The surface this binder covered was a patch of strands and loops on a DUF2259 domain-containing protein, where hydrophobic side chains lay among charged ones. Every structure and binding effect I describe was predicted, and nothing was measured.

Here is the target: MRFPGRIAAAAFASLLIAGAANAGDIASFRPIGFSPDGGIFAFEEYGIQDGSGFPYSSIFFIDTRKDAFLPDTPIRVRMNNENAGLSSARAKAAAQAAPLVQKFAMDAAPGLMAAFNPVTETESPDHSLTYRQYAMDPPVGGKFALALEEIALPPSALCKDVTPQSIGFRLSFEMEDGQPSQRLLHADQKIPESRNCPTGYRLGGVMVHHPDGKDPVHVVLVQVLSFGFEGRDGHWIAVPAPVTP

And here is the starting design, a 92-residue minibinder: MKEKYLLKIIKRNLDTGQKKRRRYKVKDPKEMHRIVEKEIESTMDPLSDLPSRSSSDDDGSPQVRRFKNKNGENVEMKMKLSRLDDLSLDFD

In silico complex, binder last:
Amino acid sequence: MRFPGRIAAAAFASLLIAGAANAGDIASFRPIGFSPDGGIFAFEEYGIQDGSGFPYSSIFFIDTRKDAFLPDTPIRVRMNNENAGLSSARAKAAAQAAPLVQKFAMDAAPGLMAAFNPVTETESPDHSLTYRQYAMDPPVGGKFALALEEIALPPSALCKDVTPQSIGFRLSFEMEDGQPSQRLLHADQKIPESRNCPTGYRLGGVMVHHPDGKDPVHVVLVQVLSFGFEGRDGHWIAVPAPVTP
Amino acid sequence: MKEKYLLKIIKRNLDTGQKKRRRYKVKDPKEMHRIVEKEIESTMDPLSDLPSRSSSDDDGSPQVRRFKNKNGENVEMKMKLSRLDDLSLDFD
């Protein structure tokens, strides 16, 4: 099913209200882990594509220093058959990712989810997140605080007829290890096509790894919300956050 | 002389009631983090969903994690840290 155009979509959203109860494709997130030296982070996102019913799995490998995908990644699998199981899509993606997982020894460094803010958590803020990198009882180390600011930007060519503006983001620390901070981690200058037509963002969590003899690596997990036919779609991006500037 | 902390890792199988406890003398938080990573890796099903986190005592600290083990059973894992100079030393 497709939107017939921006005017019809806006009018239908006004009149129907019931679309809010049928959420779109909110992708699930699974951390794969880090290379032991912290230089690579990998994760999977998976789900059932809104509209088609096709199961999919995508696996991302990020150079944490360059904030860039590794060559020949992400790995993207979609089963063009609504009767194929999600487990089939995930198994196929995992098989294609296995050489890189083995090459970088990522099984040995799964990392720790130091902060987790699932979309089902209605009492947590979407644009701020606090955590400690040594998440123990009692707490160890100082707090980190993240702030996300949504920025109005011109829409991509694909979204000009859907909205006069699209939403990008800035991400920064406001506190690092107990000390005030204003360190910028990411700022969009244009909306990448890979984000479709983004309508908002959520801070979804933080992954942490402490390589032996090296500075810790934090990776901020951001959920990109965008237009979908049956509600908003949600997809994951990872923003490396080196702790020592 | 370098160990300053006792780390307790408690795994409870919520489906069977089985409980396992391990204790480690550790020197610093980085060593603790690495031990916790290994304990998760040895138990968690790699296709498991993200671990749950309790929000009830949330200064960012309570590390009660819930995930499925490699047999698909629900496991709760707790990580408790004590400073050795704050405890009666019961270890030889």

The binder's first helix lay against the target's Pro110, Leu112 and Tyr134. A long binder loop reached the target's Phe116, and binder strands met the target around Met136. Each variant was built on the working design, the best so far, and compared with it. Substitutions are always in the binder, and the partners I name for them are in the target.

We begin in the helix with Ile40→Val, where the isoleucine only grazed Leu112. The variant scored far below the working design, and the model could not place it reliably on the target. So light a contact hardly explains that, though valine's weaker preference for helices may have contributed.

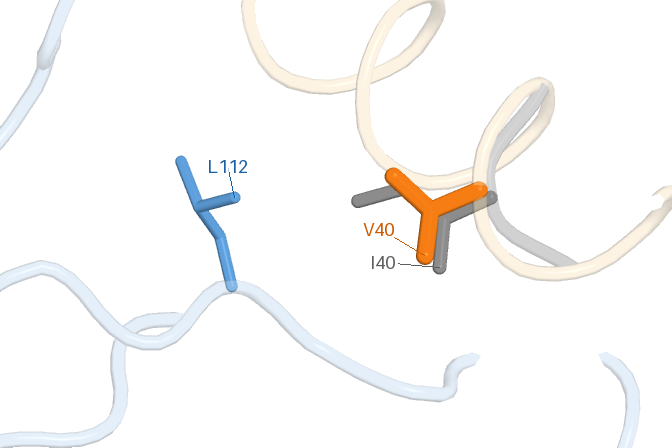
Ile40→Val overlaid on the earlier pose near Leu112, with the old side chain gray, the new one orange and target residues blue. The close-ups each come from a single predicted structure, whose polar contacts are dashed; some don't hold up in repeat predictions, and the text doesn't count them.

Arg34→Asn changed a helix residue that formed a salt bridge with Asp212. By the model, this variant was less likely to bind, and its position was uncertain. A short, neutral amide presumably could not replace arginine's charge and reach.

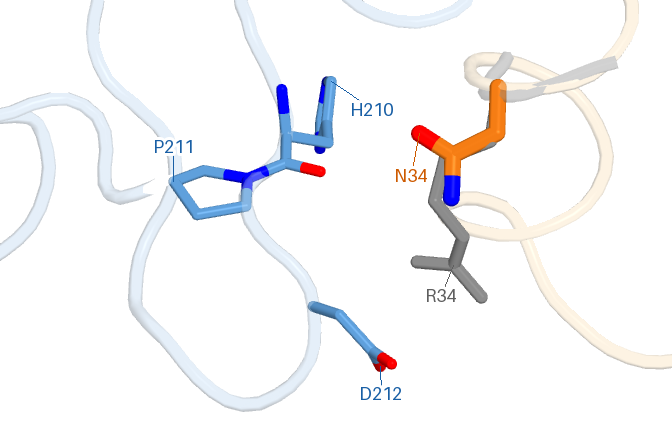
Arg34→Asn overlaid on the earlier pose, beside the target's His210, Pro211 and Asp212.

In the loop, Ser61→Tyr replaced a serine that brushed Arg132 and Ala135. It scored below the working design. No dependable pose emerged, so I can only suggest that the ring was too bulky there.

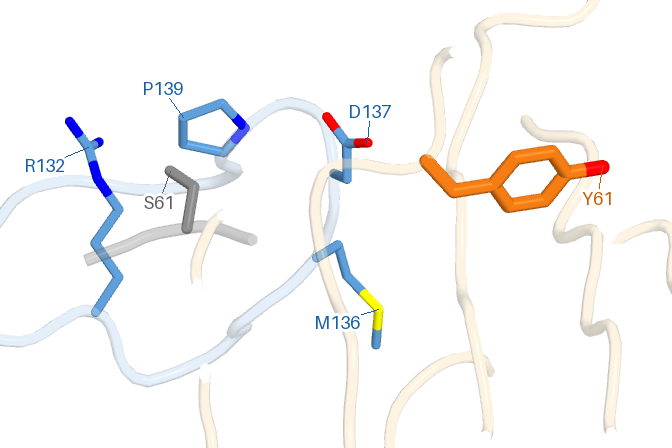
Ser61→Tyr overlaid on the earlier pose, near the target's Arg132, Met136 and Asp137.

Next came Met32→Asn/Leu50→Ile. The helix methionine lightly touched Met136, while the loop leucine nestled against Phe29, Pro31, Met113 and Phe116. The model rated the pair much less likely to bind and found no convincing placement. Asparagine may have unsettled the helix, or isoleucine's branching may have fitted the hydrophobic patch poorly.

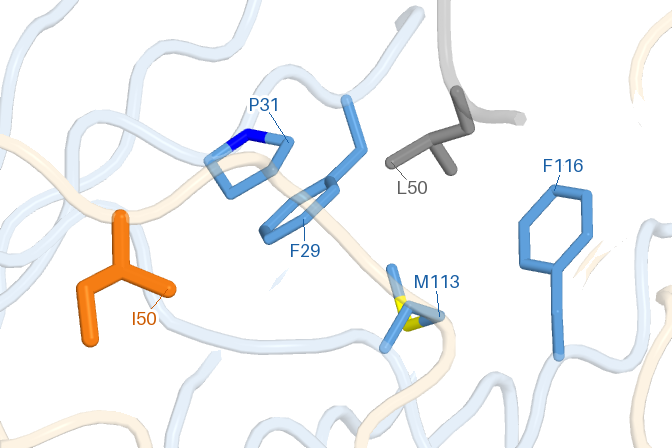
Leu50→Ile overlaid on the earlier pose, among the target's Phe29, Pro31, Met113 and Phe116.

Arg34→Thr/Asp59→Arg altered the partner of Asp212 along with a loop aspartate that had no stable target contact. This variant fell far below the working design, without a trustworthy pose. Losing the salt bridge was again a plausible cause, although the charge reversal at 59 could have added to it.

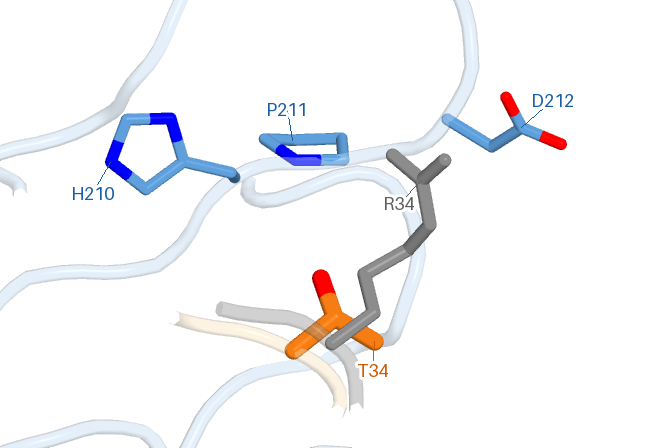
Arg34→Thr overlaid on the earlier pose, beside the target's His210, Pro211 and Asp212.

With Glu37→Gln, we come to a helix glutamate that rested on Pro110 and Gly111 and hydrogen-bonded to His209 and the Gly111 backbone. Binding was less likely, by the model, and the pose was unresolved. Glutamine is almost the same size, so those hydrogen bonds probably depended on the charged carboxylate.

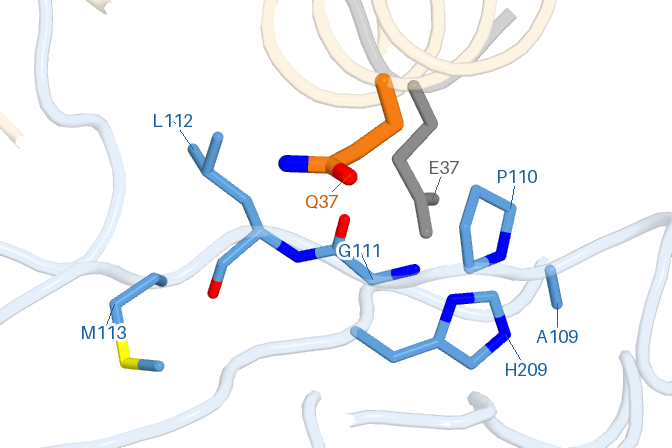
Glu37→Gln overlaid on the earlier pose, near the target's Pro110, Gly111 and His209.

One helical turn along, Glu41→Ala replaced a glutamate lying against Pro110. The variant scored above the working design and took its place. Alanine kept the proline contact. I infer that a small, helix-favoring side chain suited this nonpolar spot better than an acid did, especially with the target's Asp107 nearby.

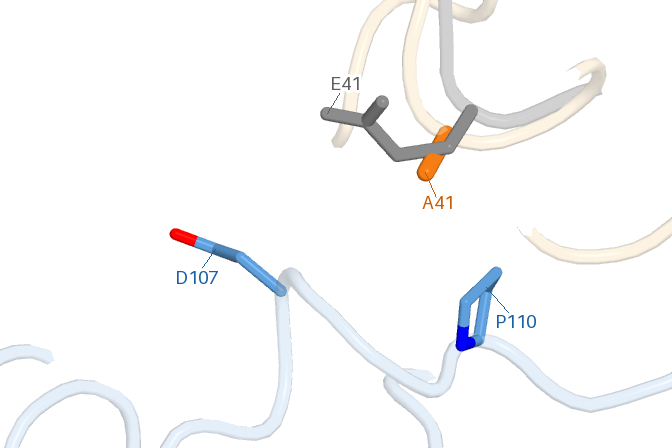
Glu41→Ala beside the target's Asp107 and Pro110.

His33→Met/Ser56→Phe combined a helix position touching Leu112, Val208 and His210 with a loop position that had no regular partner. The model judged it more likely to bind, and both substitutions were carried forward. Met33 lay against Leu112, Tyr134 and His210, and Phe56 settled onto Met113, Ala115 and Phe116. Either could have helped by burying hydrophobic surface, despite the loss of binder Asp49's hydrogen bond to the target's Tyr46.

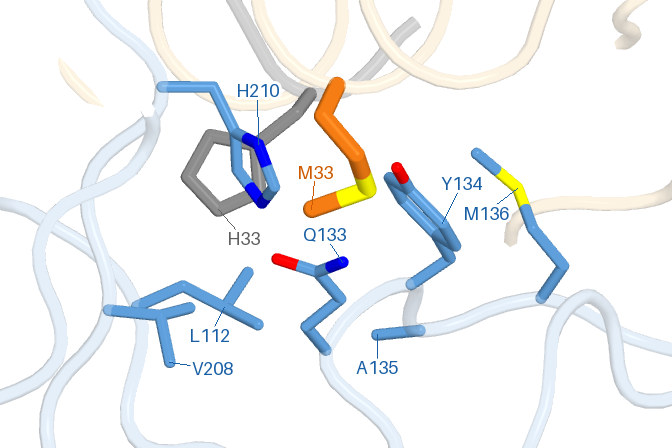
His33→Met among the target's Leu112, Tyr134, Val208 and His210.

In Ala41→Met/Leu47→Gln, the alanine had been touching Pro110 and the loop leucine Arg30. This pair scored below the working design. Met41 reached Ala108 as well as Pro110, but Gln47 only skimmed Arg30, Glu44 and Arg90. Perhaps the lost leucine packing mattered, or perhaps position 41 preferred to stay small.

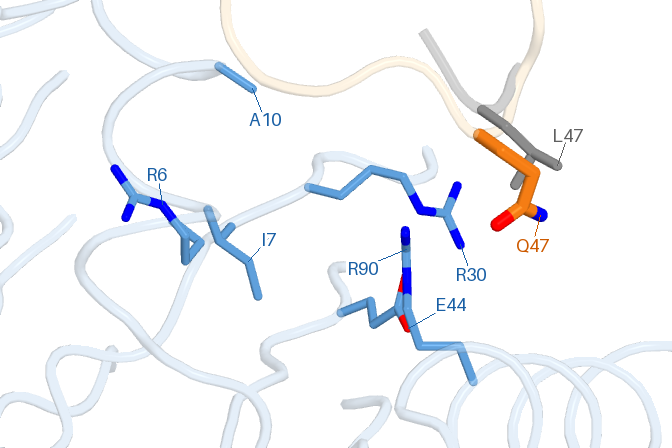
Leu47→Gln near the target's Arg30, Glu44 and Arg90.

Asp57→Lys/Arg83→Phe changed a loop residue and a strand residue, neither in steady contact with the target. The result was more likely to bind, by the model, and became the working design. Lys57 formed a salt bridge with Glu121, and neighboring Phe56 gained a backbone hydrogen bond to the target's Phe116. Phe83 stayed off the interface. Charge pairing was the more visible explanation, but neither substitution was tested alone.

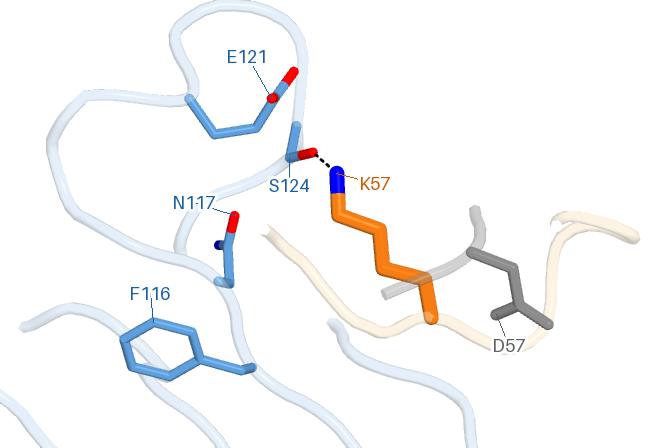
Asp57→Lys near the target's Glu121 and Ser124, with the old binder overlaid on the new pose.

Then came Met33→His/Arg65→Tyr. The methionine sat among Leu112, Tyr134, Met136 and His210, while the strand arginine leaned on Leu112 and hydrogen-bonded to the Met113 backbone. The variant scored below the working design. His33 traded Tyr134 and Met136 for Val208 and a hydrogen bond to the Gln133 backbone. Tyr65 touched Leu112 and Ala135 but lacked arginine's hydrogen bond. Either exchange might have been the costly one.

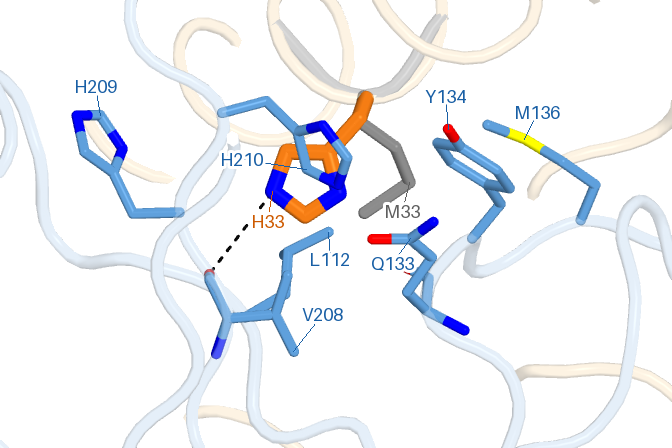
Met33→His among the target's Leu112, Gln133, Tyr134 and His210.

Leu81→Val concerned a strand residue that touched Val140 and paired its backbone with Asp137. The model made this variant more likely to bind, so it became the working design. Valine kept the backbone bond and shifted its packing to Met136. Its branched shape favors strands, which may have steadied this pairing.

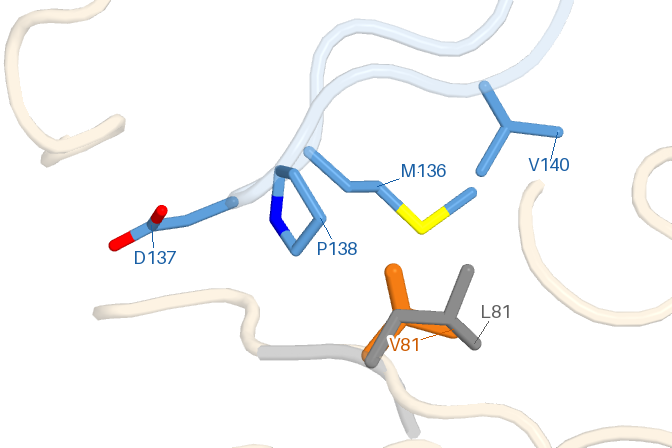
Leu81→Val beside the target's Met136, Asp137 and Val140.

Arg65→Leu changed, on its own, the arginine that met Leu112 and the Met113 backbone. It scored far below the working design. Leucine still touched Leu112, but the hydrogen bond was gone, and the binder's loop lost contacts with the target's Phe116 and Glu121. Tyrosine had lacked that bond too, suggesting that hydrophobic contact alone was insufficient here.

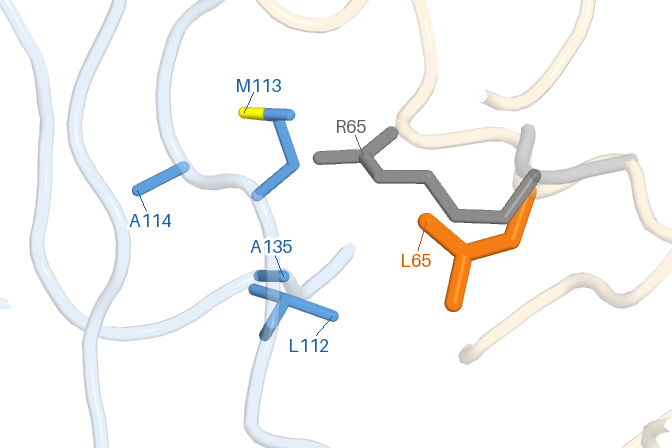
Arg65→Leu beside the target's Leu112, Met113 and Ala135.

For Ile40→Met/Asp58→Gln, the isoleucine now rested on Pro110, and the loop aspartate lay against Tyr131 and Arg132, forming a salt bridge with the latter. By the model, binding became much less likely. Met40 moved to Leu112, and Gln58 held no lasting contact. The broken salt bridge was an obvious suspect, but position 40 had already proved sensitive.

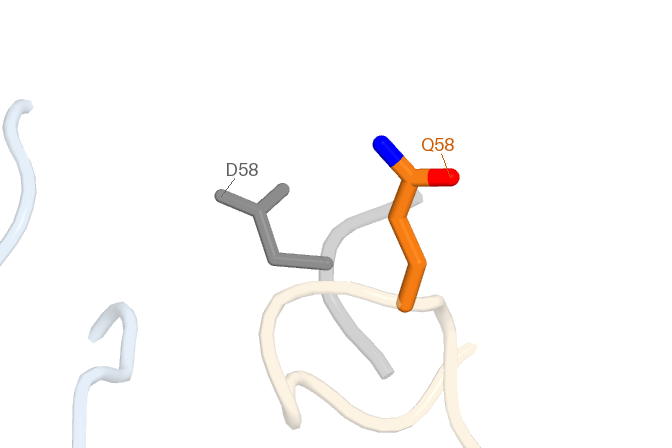
Asp58→Gln with the old binder overlaid on the new pose and no target residue close enough to draw.

Arg34→Gln/Asp45→Ser involved the arginine, which touched His210 and paired with Asp212, and a loop aspartate without a steady partner. The variant ranked below the working design. Gln34 hydrogen-bonded to the His210 backbone, and Ser45 found no partner either. Every neutral replacement at 34 had now accompanied a decline, which pointed toward the positive charge.

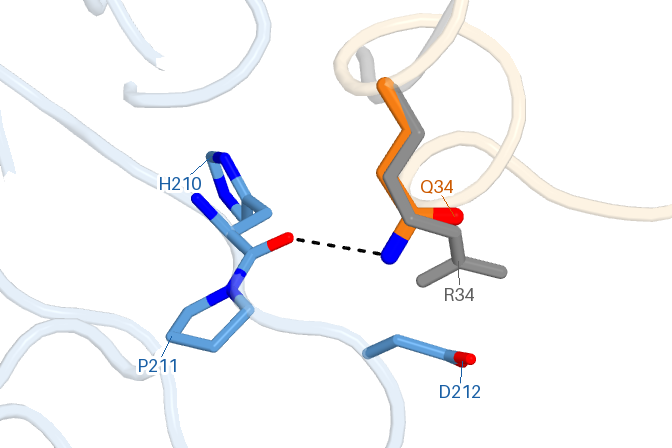
Arg34→Gln beside the target's His210, Pro211 and Asp212.

In Pro62→Gly/Val81→Ala, the loop proline just reached Asp137, while the valine contacted Met136 and the Asp137 backbone. This combination scored far below the working design. Both new residues hydrogen-bonded to Asp137 through their backbones, but Ala81 lost the Met136 packing. Alanine may have been too small, and glycine may have made the loop too flexible.

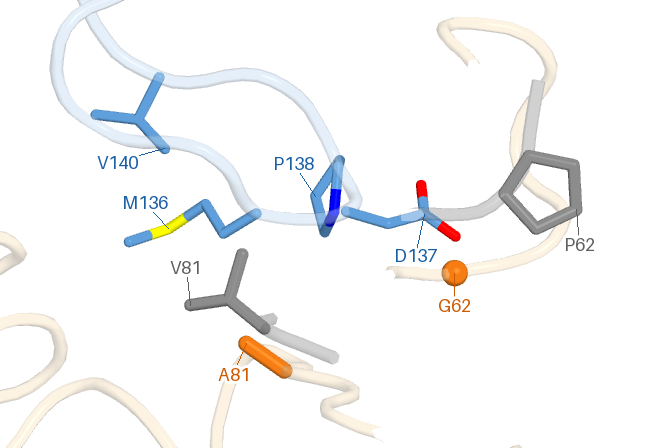
Pro62→Gly/Val81→Ala near the target's Met136, Asp137 and Val140.

Phe56→Lys replaced the ring that lay on Met113, Ala115 and Phe116, at a residue also backbone-bonded to Phe116. The model found it far less likely to bind. Lysine gave up those contacts for a salt bridge with Glu123, which apparently could not compensate for uncovering the hydrophobic patch.

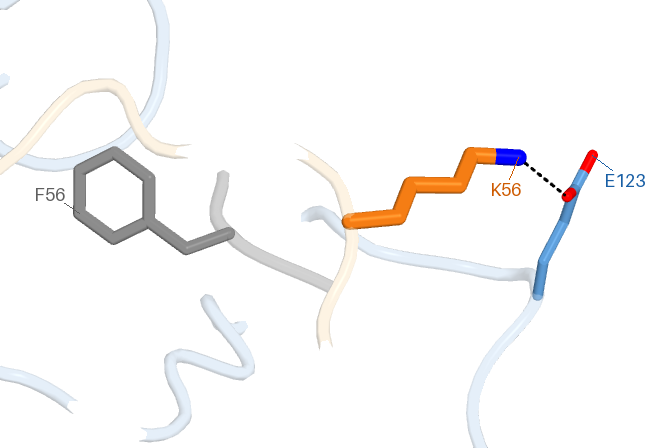
Phe56→Lys near the target's Glu123, with the old binder overlaid on the new pose.

Phe56→Tyr changed the same ring, with the same partners. It scored about level with the working design, which was retained. Tyrosine preserved both the packing and the backbone bond, so the aromatic ring seemed to be what mattered, with the hydroxyl merely tolerated.

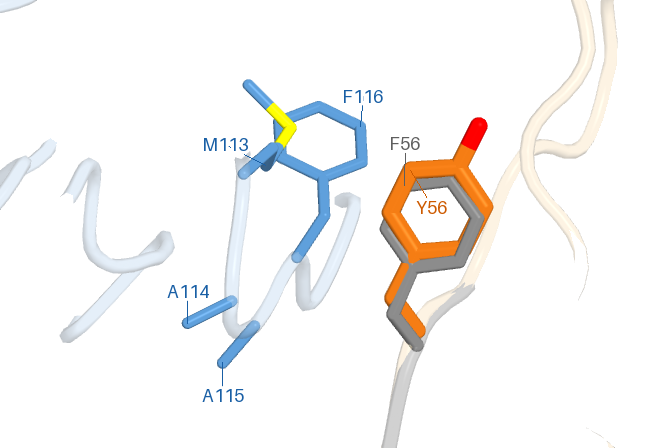
Phe56→Tyr against the target's Met113, Ala115 and Phe116.

The best design therefore carried His33→Met/Glu41→Ala/Ser56→Phe/Asp57→Lys/Leu81→Val/Arg83→Phe. By the model, it was far more likely to bind than the starting design, and its interface was predicted with confidence.

Here is its sequence: MKEKYLLKIIKRNLDTGQKKRRRYKVKDPKEMMRIVEKEIASTMDPLSDLPSRSSFKDDGSPQVRRFKNKNGENVEMKMKVSFLDDLSLDFD

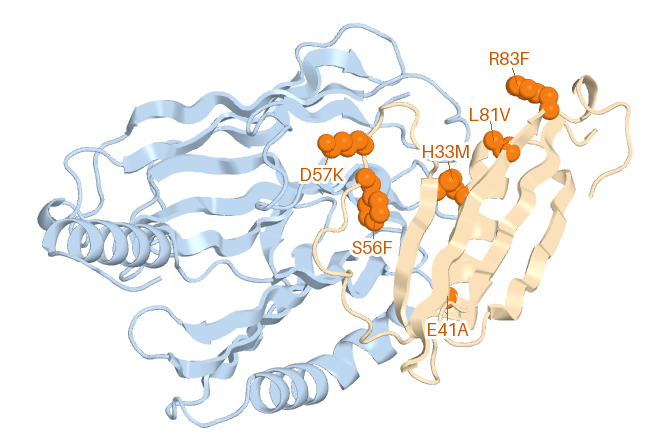
The final complex, with the target pale blue, the binder pale orange and the substituted side chains shown as orange spheres.

So what did this target want? In the binder's helix, the predictions favored a positive arginine at 34 for the target's Asp212, glutamate at 37 for its Gly111 and His209, and isoleucine at 40 and a small alanine at 41 over its Pro110. In the loop, they favored an aromatic ring at 56 against the target's Met113, Ala115 and Phe116. In the strands, they favored arginine at 65, bonded to the target's Met113 backbone, and valine at 81 against its Met136.

With less certainty, because these changed only in pairs, they favored hydrophobic methionine at 33 and leucine at 50, lysine at 57 facing the target's Glu121, and aspartate at 58 facing its Arg132. The predictions argued against neutralizing 34 or 37, shortening 40, putting a charge at 56 or a bulky ring at 61, and trading the hydrogen bond at 65 for hydrophobic contact alone.